Antibody Fv designs against an ACT domain-containing protein

The surface covered by this antibody Fv lay on an ACT domain-containing protein from Parapontixanthobacter aurantiacus, and took in a strand and loop near the N-terminus and a glutamate-rich helix near the C-terminus. All structures and binding outcomes here were computed predictions, not laboratory measurements.

Target sequence: MIAEMAPVLSRTHYVFAETKDDRLLTRAFDQAFAVIREDEATTLVLPIVGAGKLGIDTKELVEFARIILSVHSDLEGVGLTAAVSTELARCGIACNVIAASRHDHIFVPACAAEEAVERLEQLAKDWGRD

Starting Fv: VH: QVQLVQSGAEVKKPGASVKVSCKASGYNFTGFQMHWVRQAPGQGLEWMGYIKPASGKAEYNQKFKDRVTMTRDTSTSTVYMELSSLRSEDTAVYYCARLDQSDGGFDYWGQGTLVTVSS VL: DVVMTQSPLSLPVTLGQPASISCRSSQSVVDSEGNTYLHWFQQRPGQSPRRLIYKVSNRDSGVPDRFSGSGSGTDFTLKISRVEAEDVGVYYCSQDVDYRATFGGGTKVEIK

A model of the two together, with the target as the first chain:
């Protein structure tokens, strides 16, 4: 439920790195938060420190923070993602969602992370009031 | 080229207050917590608290919570630490330090501000 | 609060010889994701502290490779393989696992 989503900000920062190199994919696998295969290349969602140790140049990549939504909406699974994305869009905060089996993971630019968490906490409070 | 530039040294009497400023440049000011750490002469480092510049919310070391206030001005990228009811044991160098939230620890420190409390 | 205990408090060393500094935390400094927020700072005389090592063993930018960090659980070590004159100063371990930082008492490294 939106009122109980209880956002938690991870201290780990991430990059979305692109590669076609199968050797890099193998070396990165245990560190990657997510591996997303596309026709053009594979996207690795990696902790930024781990990406640097793998030899990926992260200087030109956007640094993301990850917000974990602690509770699933059992009645509004689509509604939770939509409410979160709409609120962050209203604030001008870019939002990338990776929905996993237990939690939704919200990636925002690291520079906007604290504002994003505060807005989501306020959304939860306002929703519960209704 | 991250820089944290603090206000100058202060001499105060017991019972007074001091407000130290820390002007940040070279990065997105609201994206990082700013912490304050003090060091009495010949002593170690003592954490005082932090402020989240985006919201203005602060957390304080319990030792100081009744006497310290941290604020910020986002238009000037400046944080402030005010310590009231000064005592001689508050004589110290006061540092602002940016938290590197991902790697941990304080990756940039101000130059320090000496506050001397004497009668 | 997490208490950080350093030893020794004073460490006179001969130039070119190794130095080792111990740090123990009173409780875990590992977050829910397995990151260990244990760091080392160097403070040269008259200067602000400088981060040397973050997350146990990662050298900060510009830190010479003679500095290394290690440890696990609640016991951590900073080593200087060959002490140089520029290494004189006070070394602090620190944790900030919940943002509420605490520091060890410091270890003063001097050339004897």

Binder residues carry H: or L: for the heavy or light chain, and target residues have no prefix. Numbering runs sequentially along each chain. Each design was built on and compared with the best so far, called the reference, initially the starting Fv.

Design 1. L:Tyr37→Gly removed a CDR-L1 side chain that rested against Arg11. The result was a predicted loss, and the complex could not be modelled with confidence. Glycine probably deprived the long arginine side chain of a supporting surface.

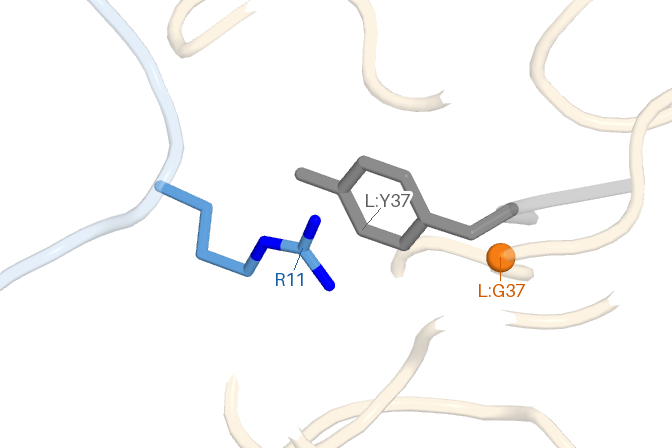
L:Tyr37→Gly beside Arg11, with the old side chain in gray, the new one in orange and the target in blue. Here and below, any dashes link polar atoms that lie close in one sampled model; the text counts only contacts that most of the models share.

Design 2. H:Gly31→Leu + H:Ser102→Thr changed a CDR-H1 glycine that grazed Ala110 and Cys111 and a CDR-H3 serine that lay against His13. The pair came out behind in the prediction, with no reliable pose. Both mutations added bulk, and either site may have lacked room.

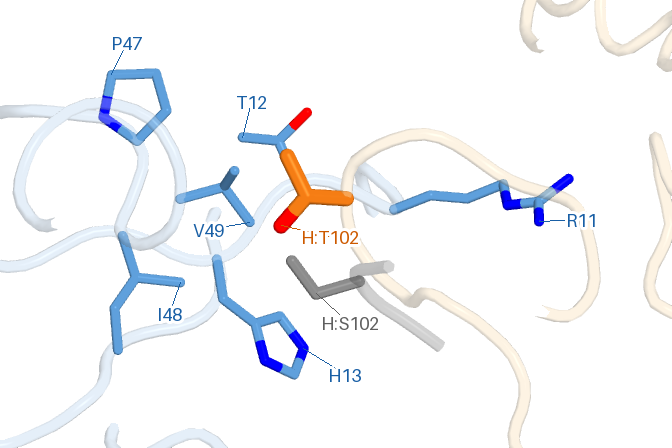
H:Ser102→Thr with target residues including Arg11, Thr12 and His13.

Design 3. H:Gly31→Tyr + H:Ser102→Arg put still larger residues at the same sites, by Ala110 and Cys111 and against His13. A predicted loss followed. The binder's placement was uncertain, so crowding at either site could not be distinguished from an effect of the new charge.

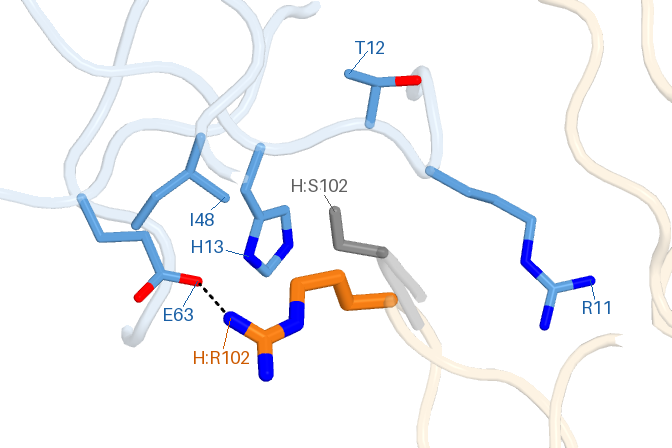
H:Ser102→Arg with target residues including His13, Ile48 and Glu63.

Design 4. H:Gly31→Thr + L:Asn58→Ser replaced that glycine along with a CDR-L2 asparagine that hydrogen-bonded to Lys53. The prediction put it behind the reference and gave no dependable structure. Threonine may have strained the loop, or serine may have fallen short of the lysine.

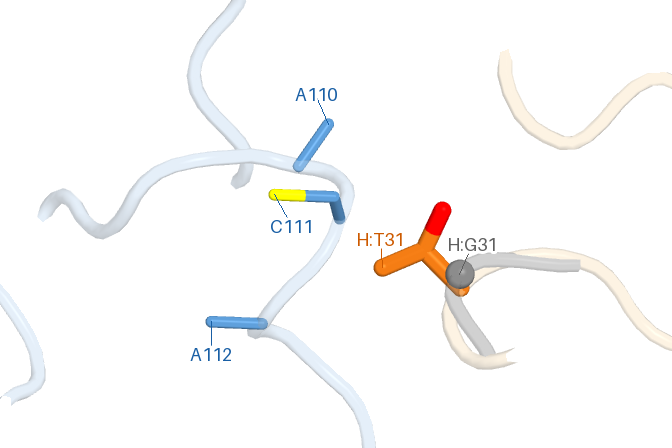
H:Gly31→Thr laid onto the reference pose, near Ala110, Cys111 and Ala112.

Design 5. H:Leu99→Arg exchanged a CDR-H3 leucine at the fringe of Arg11. This brought a predicted loss. No trustworthy contacts emerged, but repulsion between two neighbouring arginines was a plausible cause.

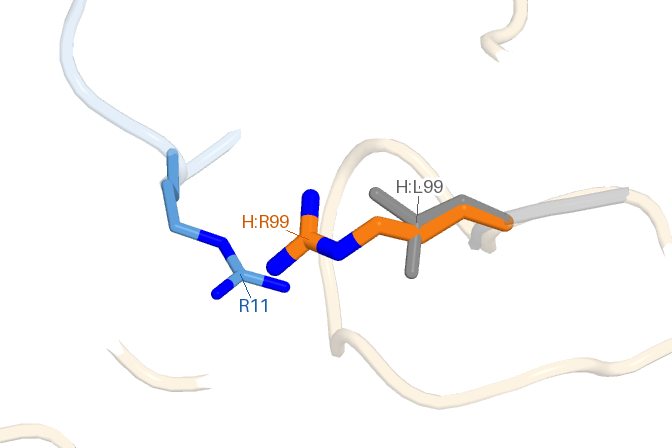
H:Leu99→Arg laid onto the reference pose, beside Arg11.

Design 6. H:Ser102→Val + L:Tyr37→Leu made aliphatic residues of the serine against His13 and the tyrosine against Arg11. It came out behind in the prediction and had no well-defined pose. Losing the small polar side chain, the flat ring or both could have been responsible.

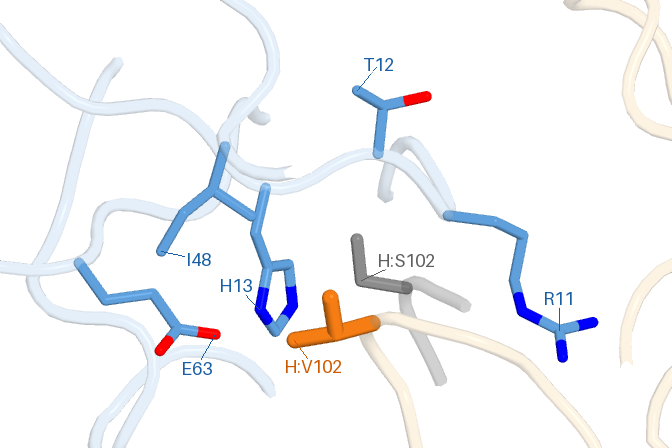
H:Ser102→Val with target residues including Arg11, Thr12 and His13.

Design 7. H:Gly31→Tyr changed only the glycine that skimmed Ala110 and Cys111. The outcome was a predicted loss, leaving the starting Fv as the reference. Although the pose was uncertain, tyrosine here was enough to do harm alone. Every design replacing this glycine had fallen behind, suggesting that the loop needed its small size or backbone freedom.

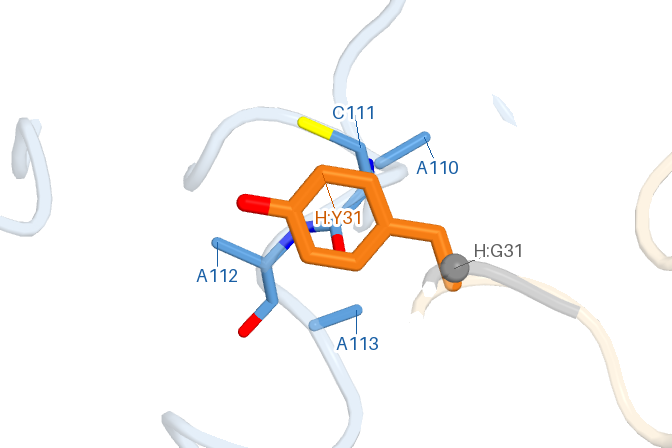
H:Gly31→Tyr laid onto the reference pose, with Ala110 through Ala113.

Design 8. H:Ala54→Phe enlarged a CDR-H2 residue that scarcely reached Glu115. It produced a predicted gain and became the reference. The ring lay against Glu115 and Glu118, about one helical turn apart. Glutamate has nonpolar methylene groups beneath its charged tip, and phenylalanine probably covered surface that alanine had been too short to use.

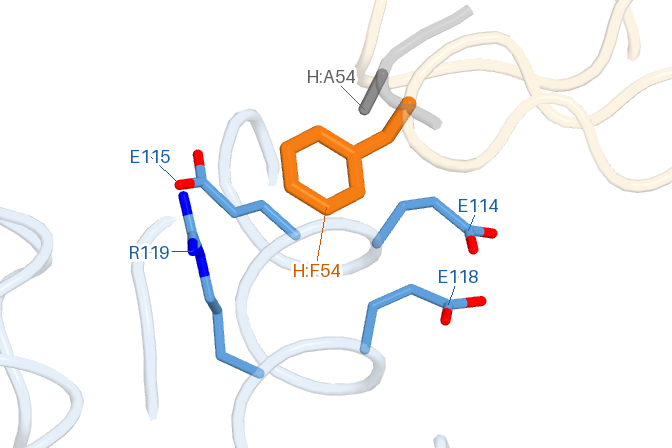
H:Ala54→Phe with Glu114, Glu115, Glu118 and Arg119.

Design 9. H:Ser55→His + L:Tyr99→Ile altered a CDR-H2 serine touching Glu118 and a CDR-L3 tyrosine flanking Arg11. The predicted loss was large, and the binder could not be placed reliably. Histidine may have crowded the helix, or branched isoleucine may have fitted poorly against the arginine; neither was tried alone.

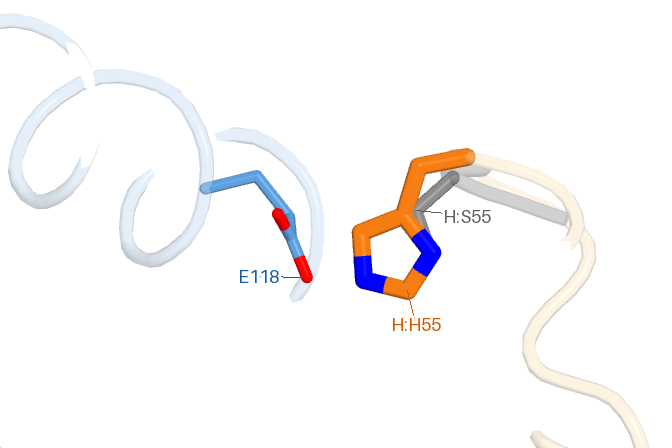
H:Ser55→His laid onto the reference pose, beside Glu118.

Design 10. H:Ser55→Ala + L:Asp96→Leu changed the serine against Glu118 and a CDR-L3 aspartate that held Arg11 by a salt bridge and a backbone hydrogen bond. This design came out behind in the prediction. Alanine still touched Glu118 and leucine kept the backbone bond, but the salt bridge was gone. In CDR-H3, H:Gln101 switched its backbone bond from Arg11 to His13 and met Ala110, while H:Ser102 left His13 to hydrogen-bond with Glu63. The missing charge pair was a likely cause, though the alanine could have contributed.

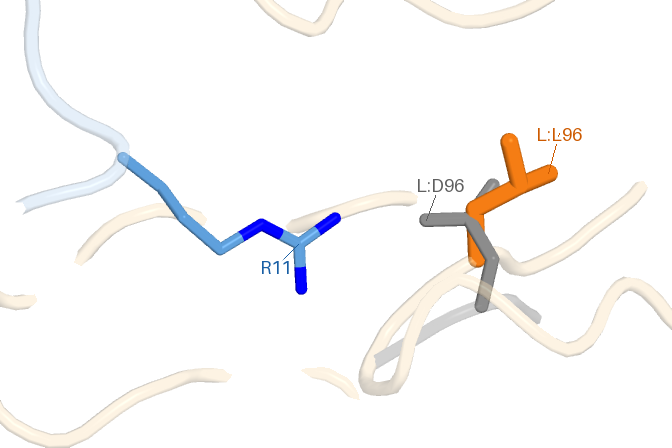
L:Asp96→Leu beside Arg11.

Design 11. H:Gln101→His replaced a CDR-H3 glutamine that leaned on Arg11 and hydrogen-bonded to it through the backbone. The prediction was essentially unchanged, and the mutation was not kept. Histidine preserved both contacts and reached Leu9, while H:Phe54 also met Arg119. The contacts did not explain why this extra packing brought no benefit.

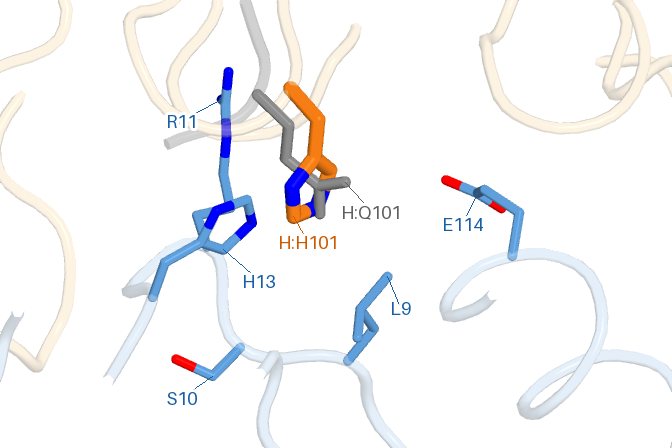
H:Gln101→His with Leu9, Ser10, Arg11, His13 and Glu114.

Design 12. L:Val97→Met + L:Tyr99→Met changed a CDR-L3 valine whose backbone bonded to Arg11 and the tyrosine lying against that arginine. The pair finished about level in the prediction and was not carried forward. Both contacts survived, presumably because the backbone bond depended little on its side chain and flexible methionine could stand in for the ring.

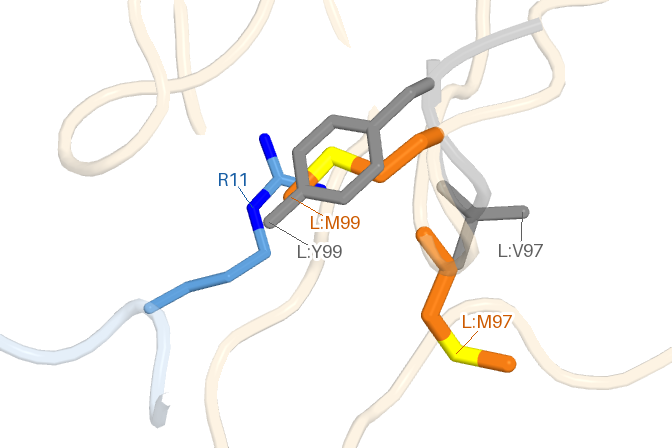
L:Val97→Met + L:Tyr99→Met beside Arg11.

Design 13. L:Tyr37→Phe removed just the hydroxyl from the CDR-L1 ring against Arg11. It came out ahead in the prediction and became the reference. The ring kept its contact, and H:Gln101 gained hydrogen bonds to His13 and the Ser10 backbone. Taken with the glycine and leucine designs, this suggested that the ring was useful, while the hydroxyl may have hindered the fit nearby.

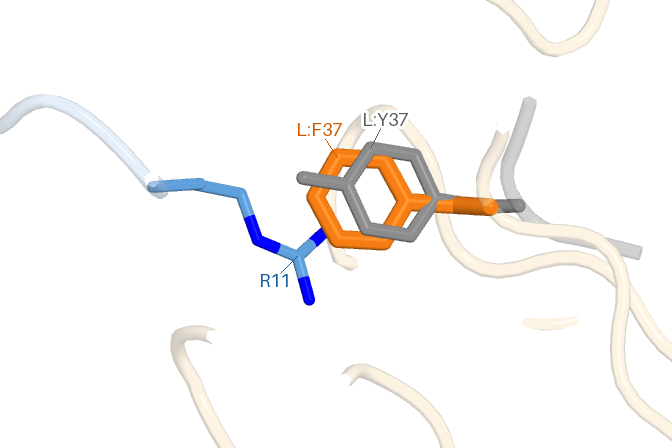
L:Tyr37→Phe beside Arg11.

Design 14. H:Gln101→Ile + L:Asp98→Asn replaced the glutamine that now contacted Ser10, Arg11 and His13, and a CDR-L3 aspartate that only brushed Arg11. A predicted gain carried both into the reference. Isoleucine gave up the bonds to Ser10 and His13, kept the backbone bond to Arg11, and nestled among Leu9, Arg11 and Glu114; the asparagine stayed peripheral. In CDR-H1, H:Thr30 and H:Gln33 picked up hydrogen bonds to Glu115 and Glu114 respectively, and H:Phe32 met Cys111. Nonpolar packing may have seated the heavy chain better, but its effect was not separated from that of removing the light-chain charge.

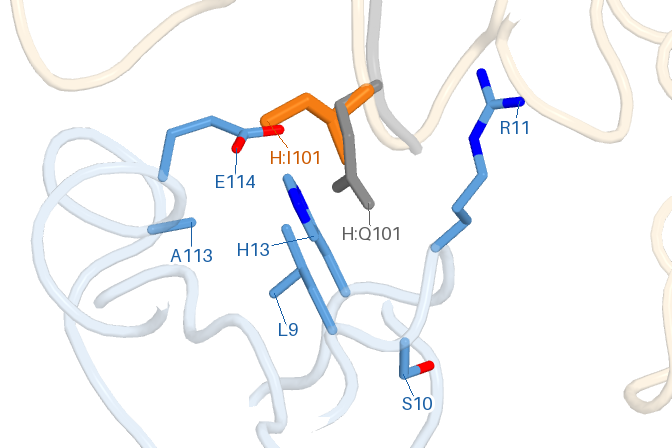
H:Gln101→Ile with target residues including Leu9, Arg11 and Glu114.

Design 15. H:Asn28→Tyr + H:Ala58→Thr changed a CDR-H1 asparagine, by then hydrogen-bonded to the Cys111 backbone, and a CDR-H2 alanine with no lasting target contact. The prediction placed this design ahead, making it the reference. Tyrosine spread across Cys111, Ala112 and Glu115 and hydrogen-bonded to Glu115, while threonine made no consistent contact. That made tyrosine the likelier contributor, though an indirect effect of threonine remained possible.

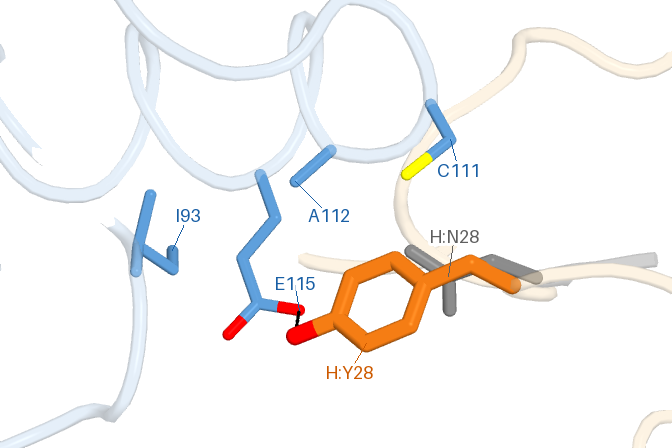
H:Asn28→Tyr with Ile93, Cys111, Ala112 and Glu115.

Design 16. H:Tyr28→Val substituted a short, branched side chain for the ring covering Cys111, Ala112 and Glu115. It gave a predicted loss, so tyrosine stayed. Valine hardly reached Cys111, H:Thr30 lost its packing and backbone bond with Glu115, and H:Gly31 lost its backbone bond with Glu114. The tyrosine therefore appeared to hold the neighbouring loop against the start of the helix, besides making contacts of its own.

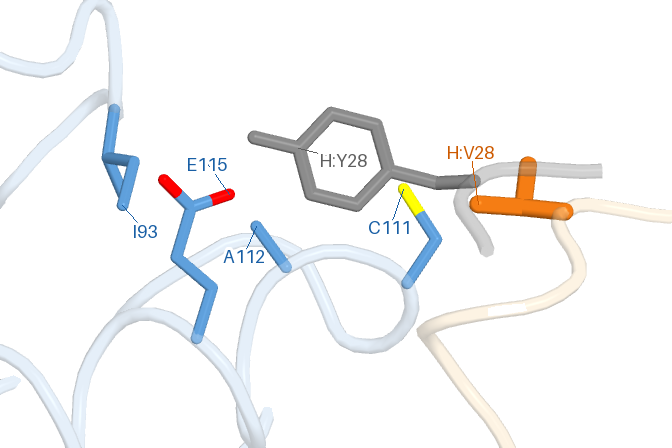
H:Tyr28→Val with Ile93, Cys111, Ala112 and Glu115.

The best overall was design 15, which came out far ahead of the starting Fv in the prediction and had a confidently modelled interface. It carried H:Asn28→Tyr + H:Ala54→Phe + H:Ala58→Thr + H:Gln101→Ile + L:Tyr37→Phe + L:Asp98→Asn.

Final Fv: VH: QVQLVQSGAEVKKPGASVKVSCKASGYYFTGFQMHWVRQAPGQGLEWMGYIKPFSGKTEYNQKFKDRVTMTRDTSTSTVYMELSSLRSEDTAVYYCARLDISDGGFDYWGQGTLVTVSS VL: DVVMTQSPLSLPVTLGQPASISCRSSQSVVDSEGNTFLHWFQQRPGQSPRRLIYKVSNRDSGVPDRFSGSGSGTDFTLKISRVEAEDVGVYYCSQDVNYRATFGGGTKVEIK

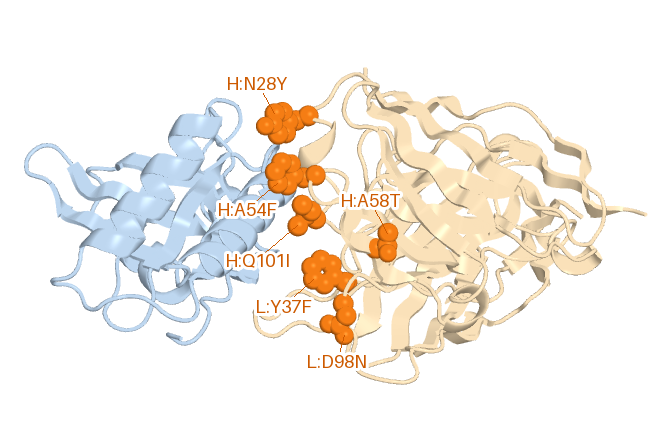
The whole final complex, with the target in pale blue, the binder in pale orange and side chains that differ from the start as orange spheres.

The predictions favored a binder that enclosed Arg11, with an acid at L:Asp96, a plain aromatic ring at L:Phe37, and tyrosine or possibly methionine at L:99. Nonpolar H:Ile101, seen only in a paired change, linked this site to Leu9 and Glu114. Two unmutated polar residues completed the patch, with L:Glu33 engaging Ser10 and Arg66 and L:Asn35 bonding to Thr12.

Along the acidic helix, the predictions favored broad aromatic side chains at H:Tyr28 and H:Phe54, accompanied by hydrogen bonds from H:Thr30, H:Gly31, H:Gln33 and H:Ser55. H:Lys57, also never varied, paired with Glu121 but sat near the like charge of Lys125. The predictions disfavored enlarging H:Gly31, putting arginine at H:99, and stripping the ring from H:28 or L:37. On the weaker evidence of paired mutations, they also favored keeping the charge of L:Asp96 and the small polar side chains of H:Ser55 and H:Ser102.